# Fitting an antibody Fv to DOPA 4,5-dioxygenase

Target, DOPA 4,5-dioxygenase from Abyssibacter: MIVQAASHPAWFHLHIYFDAQTQATARQLRQQILMEDWPLAYVGTLIPHAIGPHPRPMFELHAASAHLDAVCARLEARRGPHSVLIHPVQADEYAAHTRDARWLGPALALRLDRL

Starting Fv: VH: QVQLQESGPGLVKPSETLSLTCTVSGGSVSTNRVAWGWIRQPPGKGLEWIGSILHSGSTLYNPSLKSRVTISVDTSKNQFSLKMNSMTAADTAVYYCARFRAVYINPVLVLLASRNTYWGQGTLVTVSS VL: QSALTQPPSVSGAPGQRVAISCTGSSANISEDFEVHWYQQLPRTAPKLLIYGNNFRPSGVPDRFSGSQSGTSASLVITGLQPEDEADYFCQSFDRSLGAIVFGTGTKVTVL

Computed backbone of the complex, before any changes:
């Protein structure tokens, strides 16, 4: 009998969404993330428009699997009105953005046909 | 709490090489997302960043000094070091070591201050015959 | 250019407000680029005063504040006290040079 090994993604991407009314608070949150030395490998700039599967403006963070829980706990405490998509980095991008995704705050309807 | 202490000679002859060491205590020189830096300040003048090194061995150097500067890390001694060749009287300064944050921002490696930025006390290096 | 521009000196009486400007370029100061500030007392190492434009480390009084707009940043000291007499330097990262850059420095004199 062959036992399937569980998938253990090494990396996660986090997307913090905003709109025109909340762009200033998104910038403030991004500044806090940078200045408080969060355990992240990458902190993106604000993208002020929809891009790819993302239906609203956002900025992106990259976290190693070992740090994901700490990053998510900090985000839950600090995110305010901003929805956060958390997804694994894996070959099956559709599953990454659906079955395997988590949300902090209200989930958004992703543009899945743009994956 | 992280502390940094510079050590090395206070006097260097013209044309010779400066060698300084910064000893890190209360933390590790191998800490991820940290850049270990050297800064100098000629007496009565401003601050000039010399360069920085990450635990991976990756370096960034001030372009105006790059041709004569080498920064290295010794993880077994929890130290990082500065070598600066071809010293002249213009290089007389207080030399500081410091701890900065390193982060990728879109897609450039950037060095920042943070609440965990610490400086050594500084050491005067005089270049004189 | 590898230096941020600051006025050479500013002065004020105790209790007054002083402001120190730090002017750069789009390569080192913008909405998404961070400016940091240091206080340097005579014959001492620089001490971090403000980081990330407007964050204060623990132990820095709230009479020190920072802001950023366009390609400039500002450090404001309200309620000026005699112990604030020092040199003040801004710092940023120049992305075109790949280098930390410091301001030219400002001496604050308390009258």
């Amino acid at each position: 009998m062959i036992v399937q090994a569980a998938s253990h993604p090494a990396w996660f991407h986090l997307h913090i969404y905003f709109d025109a009314q909340t762009q200033a608070t998104a910038r403030q949150l991004r500044q806090q993330i940078l200045m408080e030395d969060w355990p992240l490998a990458y902190v993106g700039t604000l993208i002020p428009h929809a891009i790819g599967p993302h239906p609203r403006p956002m900025f992106e963070l990259h976290a190693a699997s070992a740090h994901l829980d700490a990053v998510c706990a900090r985000l839950e405490a600090r995110r305010g009105p901003h929805s956060v998509l958390i997804h694994p980095v894996q070959a099956d991008e559709y599953a990454a953005h659906t079955r395997d995704a988590r949300w902090l705050g209200p989930a958004l309807a992703l543009r899945l046909d743009r994956l | 709490q992280v502390q940094l202490q510079e050590s090395g000679p206070g006097l260097v002859k013209p044309s010779e090489t400066l060698s300084l060491t910064c000893t890190v205590s209360g933390g590790s020189v191998s800490t991820n997302r940290v850049a270990w830096g050297w800064i100098r300040q000629p007496p009565g003048k401003g601050l000039e960043w010399i360069g920085s090194i990450l635990h991976s061995g990756s370096t960034l150097y001030n372009p105006s000094l790059k041709s004569r500067v080498t920064i290295s890390v010794d993880t077994s001694k929890n130290q990082f070091s500065l070598k600066m060749n071809s010293m002249t009287a213009a290089d007389t300064a207080v030399y500081y070591c410091a701890r900065f944050r390193a982060v990728y921002i879109n897609p450039v490696l950037v060095l920042l201050a943070s609440r965990n930025t610490y400086w050594g006390q500084g050491t005067l290096v005089t270049v004189s015959s | 250019q590898s230096a941020l521009t600051q006025p050479p000196s500013v002065s004020g009486a105790p209790g007054q407000r002083v402001a120190i400007s730090c002017t750069g370029s789009s390569a080192n100061i913008s909405e998404d680029f961070e400016v940091h500030w240091y206080q340097q007392l005579p014959r001492t190492a620089p001490k971090l005063l403000i980081y990330g434009n407007n964050f204060r480390p623990s132990g820095v009084p709230d009479r020190f504040s920072g802001s950023q707009s366009g390609t400039s940043a500002s450090l404001v000291i309200t309620g000026l006290q005699p112990e604030d007499e020092a040199d003040y330097f801004c710092q940023s990262f120049d992305r075109s040079l790949g280098a930390i850059v410091f301001g030219t420095g400002t001496k604050v004199t308390v009258l």

The site comprises a helical stretch of the target from R27 to E36, the following loop from D37 to L46, and nearby H67. Numbering is sequential along each chain, not by an antibody scheme. All structures and binding outcomes here are computed, and none comes from an experiment.

## The helix and its exit

Step 1. What happens with R to K at heavy-chain position 33 and D to T at light-chain position 32?

Prediction: The variant ranks lower than its parent, the best design so far. Heavy-chain R33 grazes target residues 37–40, while light-chain D32 forms a salt bridge with target R27 and touches T45. The variant cannot be placed reliably, so its contacts are unknown.

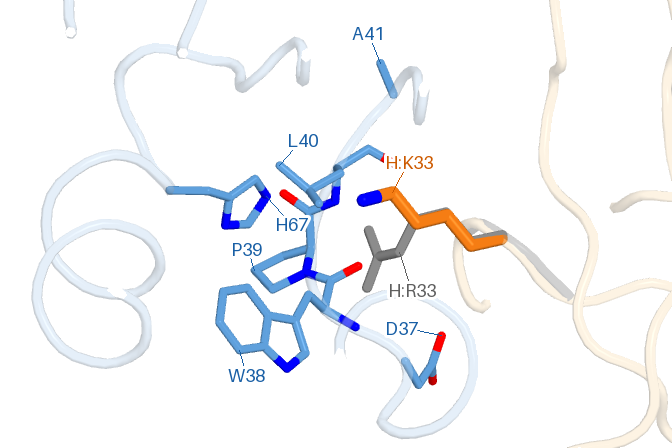
Heavy-chain R to K at position 33, overlaid on the parent's pose, with the old side chain gray, the new orange and target D37–A41 and H67 blue. Dashes in these pictures mark polar contacts in a single prediction; the description keeps to bonds found in a majority of the models.

Step 2. What about R to V at heavy-chain position 101 with F to Q at light-chain position 55?

Prediction: Computed binding goes down. Heavy-chain R101 pairs with target D37 and hydrogen-bonds to the L34 backbone, and light-chain F55 rests against target Q31, Q32 and M35. Losing either the charge or the ring could matter, but the new arrangement is uncertain.

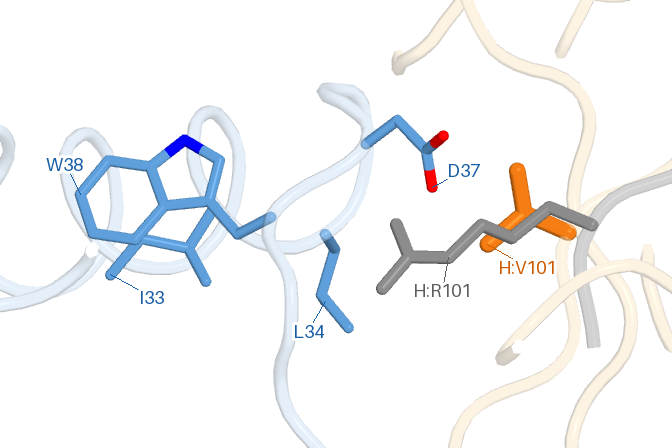
Heavy-chain R to V at position 101, near target L34 and D37.

Step 3. How do heavy-chain R to E at position 101 and N to S at position 106 fare?

Prediction: They underperform in silico. Glutamate may repel target D37, and serine may miss asparagine's hydrogen bond to target T45, though no dependable structure supports either idea.

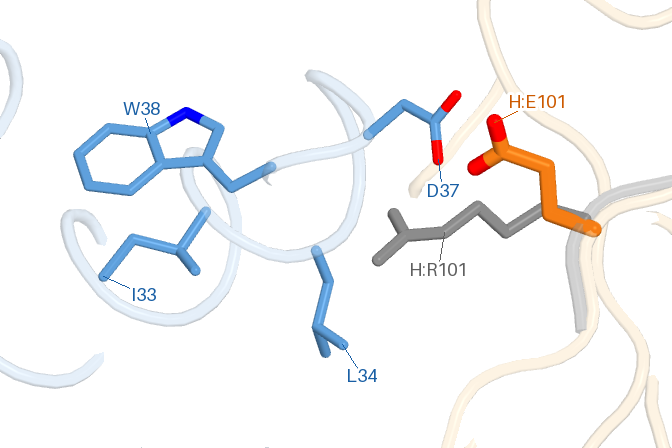
Heavy-chain R to E at position 101, overlaid on the parent's pose near target L34 and D37.

Step 4. What follows from light-chain D to N at position 32 and G to R at position 52?

Prediction: The pair ranks lower. Asparagine lacks the charge that pairs with target R27, and arginine may crowd target Q31 and M35, which glycine only brushes. The binding geometry is again unresolved.

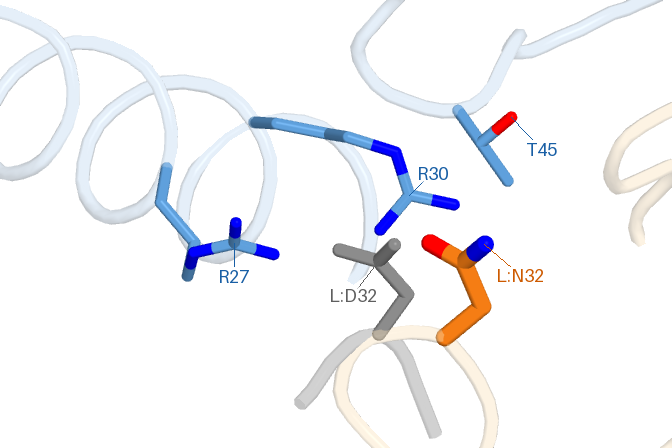
Light-chain D to N at position 32, overlaid on the parent's pose near target R27, R30 and T45.

## The loop backbone and the L34–M35 patch

Step 5. What does N to G at heavy-chain position 106 do?

Prediction: It ranks far higher and becomes the parent. The hydrogen bond to target T45 gives way to a backbone-to-backbone bond with target V43, and heavy-chain Y104 gains another with target A41. Small, flexible glycine probably lets the two backbones settle together.

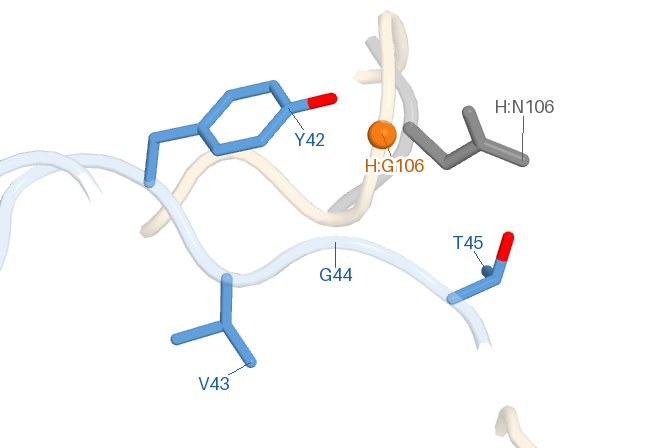
Heavy-chain N to G at position 106, beside target Y42–T45.

Step 6. How does R to N at heavy-chain position 101 compare?

Prediction: It is expected to be deleterious. Arginine now bonds to the backbone of target L34 and W38 besides pairing with D37. Asparagine offers only a hydrogen bond to D37, presumably lacking the reach for the rest.

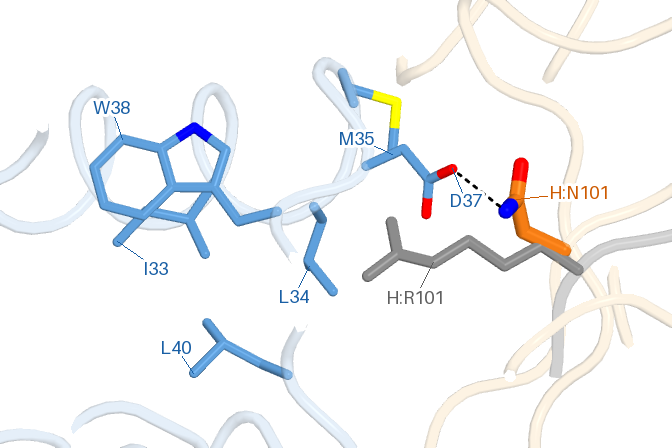
Heavy-chain R to N at position 101, near target L34, D37 and W38.

Step 7. What about N to E at heavy-chain position 32 with E to F at light-chain position 34?

Prediction: Computed binding goes up, and both substitutions carry forward. Light-chain F34 lies against target Q31, L34 and M35, which the old glutamate only skims. Heavy-chain E32 just reaches target H67, whereas asparagine has no stable partner. A ring plausibly suits the largely nonpolar patch, but the two effects cannot be separated.

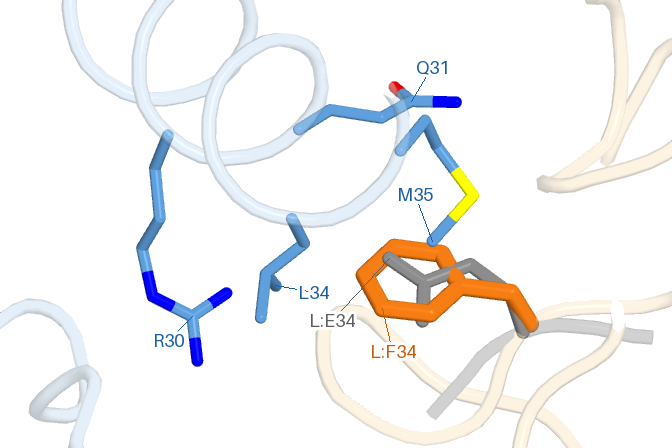
Light-chain E to F at position 34, facing target Q31, L34 and M35.

Step 8. What comes of heavy-chain I to P at position 105 and L to D at position 112?

Prediction: The variant ranks far lower. Proline keeps the contact with target L34 and adds a backbone hydrogen bond to R30, but aspartate largely gives up leucine's contact with target M35. Heavy-chain Y104 also loses its bond to target A41. A stiffened loop, a charge beside methionine, or both may be responsible.

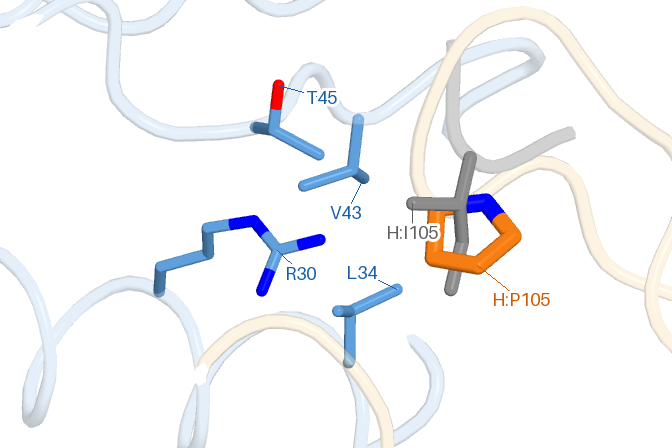
Heavy-chain I to P at position 105, near target R30 and L34.

Step 9. What is the effect of R to A at heavy-chain position 101?

Prediction: Alanine underperforms in silico. It scarcely reaches target D37, and the salt bridge and bonds to the target backbone disappear. A new hydrogen bond from heavy-chain N116 to D37 apparently cannot compensate.

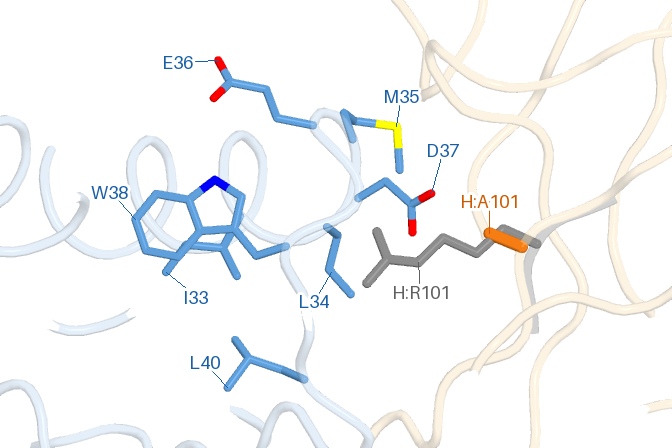
Heavy-chain R to A at position 101, near target L34, D37 and W38.

Step 10. How does G to D at heavy-chain position 106 fare?

Prediction: Computed binding goes down. Aspartate hydrogen-bonds to target Y42 and T45, but both backbone bonds gained in step 5 vanish. As with asparagine, a side chain here seems to obstruct backbone pairing.

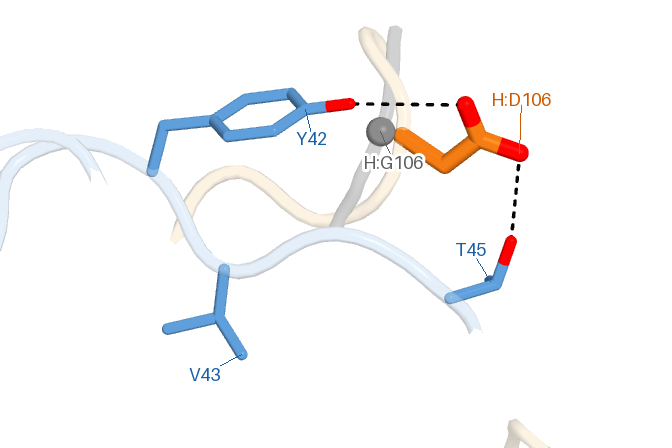
Heavy-chain G to D at position 106, beside target Y42, V43 and T45.

Step 11. What about V to T at heavy-chain position 110?

Prediction: Threonine ranks higher and is kept. Neither residue contacts the target consistently, so the contacts do not explain the gain.

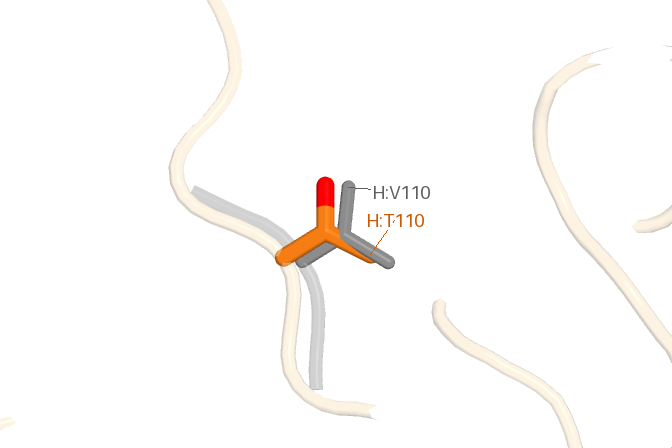
Heavy-chain V to T at position 110, with no target residue close enough to show.

Step 12. What happens with I to F at heavy-chain position 105 and F to L at light-chain position 55?

Prediction: Computed binding goes down sharply. Heavy-chain F105 still meets target L34, but light-chain L55 keeps only target Q31 and M35, losing Q32. Despite new contacts elsewhere, heavy-chain G106 loses its bond to target V43, and light-chain D32 its salt bridge with target R30. Extra bulk at 105 may displace the loop, though either substitution could contribute.

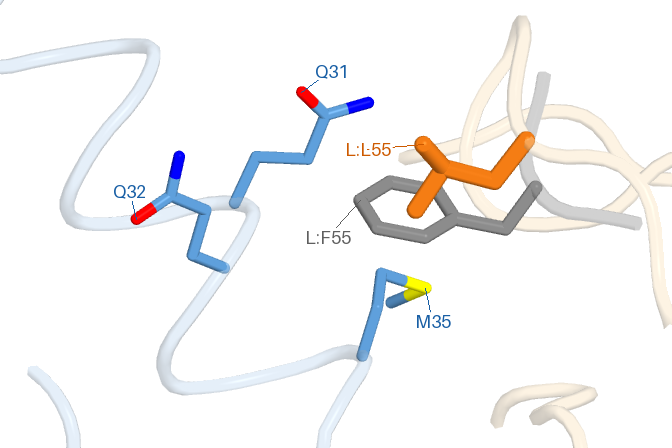
Light-chain F to L at position 55, facing target Q31, Q32 and M35.

## From the helix end to A41

Step 13. How do R to N at heavy-chain position 33 and Y to F at light-chain position 51 compare?

Prediction: Together they outperform the parent in silico, and both are retained. Heavy-chain residue 33 trades target P39 and L40 for A41, while light-chain residue 51 stays against target M35. Heavy-chain R101 loses its salt bridge with target D37 but gains bonds to the I33 and L40 backbone. The pair may allow a closer fit, with neither substitution tested alone.

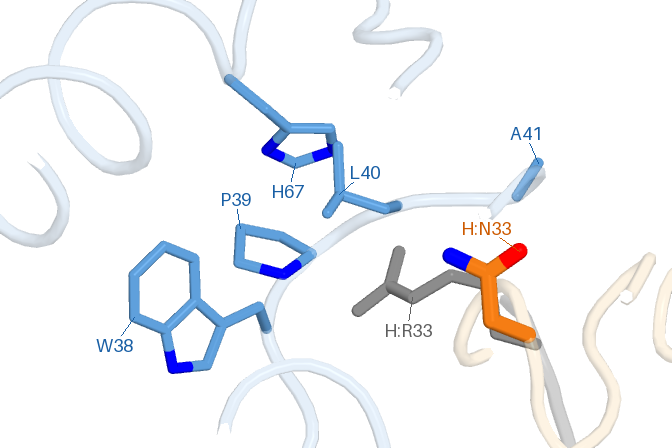
Heavy-chain R to N at position 33, near target P39, L40 and A41.

Step 14. What follows from heavy-chain S to H at position 114 and R to Y at position 115?

Prediction: The pair is expected to be deleterious. Contact with target M35 and E36 persists, but serine's hydrogen bond to target D37 goes, as do arginine's salt bridge with E36 and backbone bond with M35. Rings seem poor replacements for these polar links.

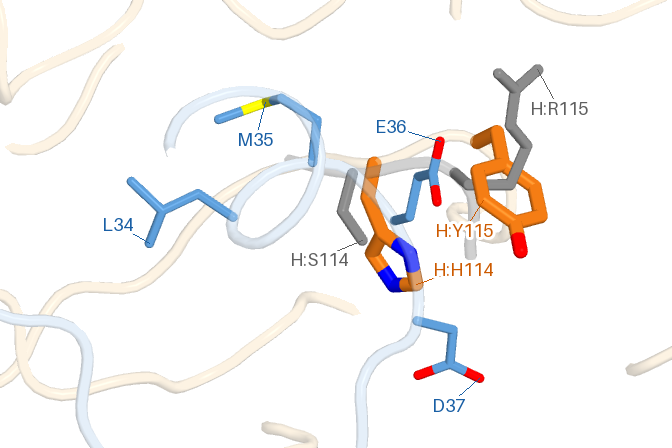
Heavy-chain S to H at position 114 and R to Y at position 115, beside target L34–D37.

Step 15. What does R to L at heavy-chain position 101 do?

Prediction: It ranks far lower. In this parent, arginine bonds to the backbone of target I33, L34, W38 and L40. Leucine's side chain cannot hydrogen-bond and only grazes target L34 and D37, which likely explains the drop.

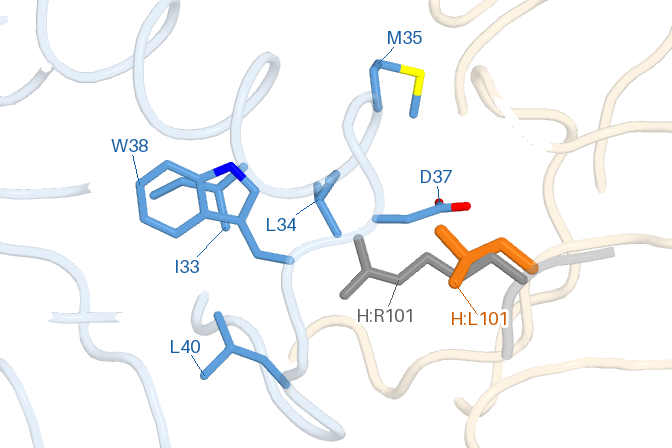
Heavy-chain R to L at position 101, among target I33, L34, W38 and L40.

Step 16. What about heavy-chain G to D at position 106 with R to F at position 115?

Prediction: Computed binding goes down steeply. The substitutions put the backbone pairing with target V43 at risk and remove the charge facing target E36. With no trustworthy placement of the variant, that explanation is tentative.

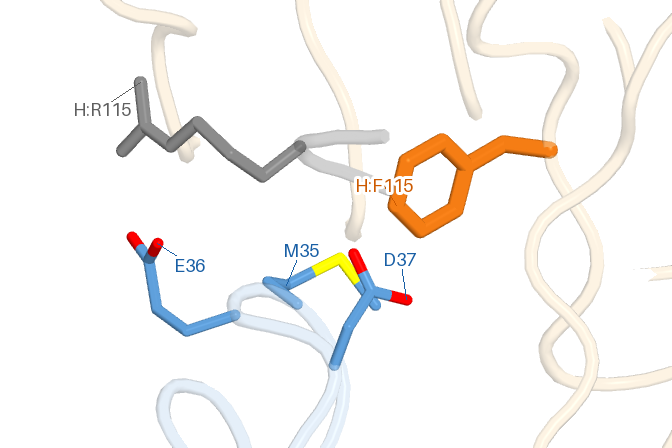
Heavy-chain R to F at position 115, overlaid on the parent's pose near target M35–D37.

Step 17. How do heavy-chain E to A at position 32 and V to N at position 103 fare?

Prediction: They rank lower. Alanine loses glutamate's hydrogen bond to target H67. Asparagine keeps valine's contact with target L34 but not with A41 or Y42, and heavy-chain R101 loses its bonds to target I33 and L40. Either substitution may loosen the fit.

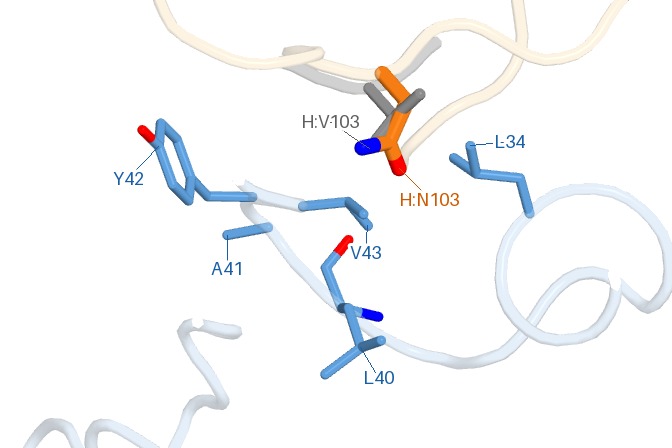
Heavy-chain V to N at position 103, near target L34, A41 and Y42.

## The whole interface

The best design comes from step 13 and ranks far higher than the start, with a confidently predicted interface. Its new residues are heavy-chain E32, N33, G106 and T110, and light-chain F34 and F51.

Final Fv: VH: QVQLQESGPGLVKPSETLSLTCTVSGGSVSTENVAWGWIRQPPGKGLEWIGSILHSGSTLYNPSLKSRVTISVDTSKNQFSLKMNSMTAADTAVYYCARFRAVYIGPVLTLLASRNTYWGQGTLVTVSS VL: QSALTQPPSVSGAPGQRVAISCTGSSANISEDFFVHWYQQLPRTAPKLLIFGNNFRPSGVPDRFSGSQSGTSASLVITGLQPEDEADYFCQSFDRSLGAIVFGTGTKVTVL

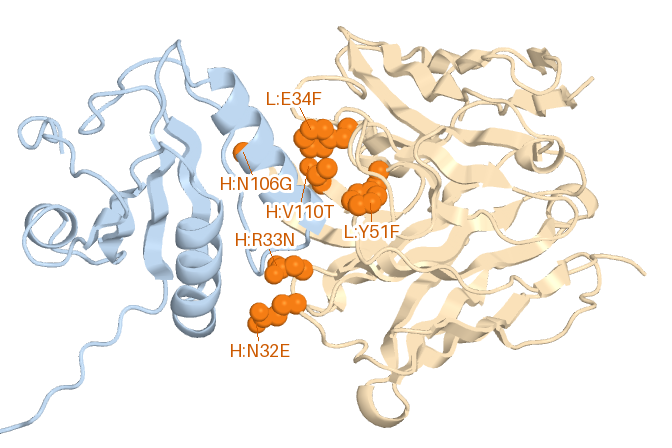
The final complex, with the target pale blue, the binder pale orange and side chains that differ from the start as orange spheres.

The predictions favor a binder that engages the target's backbone. The clearest preferences are in the heavy chain: arginine at 101, donating hydrogen bonds where the helix ends, and glycine at 106, joining Y104 in pairing with target A41 and V43. Threonine at heavy-chain 110 is also favored, for unclear reasons.

Other preferences rest on paired substitutions or modelled contacts alone. Target L34 and M35 suit nonpolar cover from heavy-chain V103 and I105 and light-chain F34, F51 and F55. Polar partners surround that patch: light-chain E31 and D32 face target R27 and R30, heavy-chain R115 faces target E36, heavy-chain S114 and N116 bond to target D37, and heavy-chain E32 bonds to target H67.

The predictions argue against shorter replacements for heavy-chain R101 and against a side chain at 106. Less certainly, they disfavor proline or extra bulk at heavy-chain 105, an acid at 112, rings at 114 and 115, and loss of the ring at light-chain 55.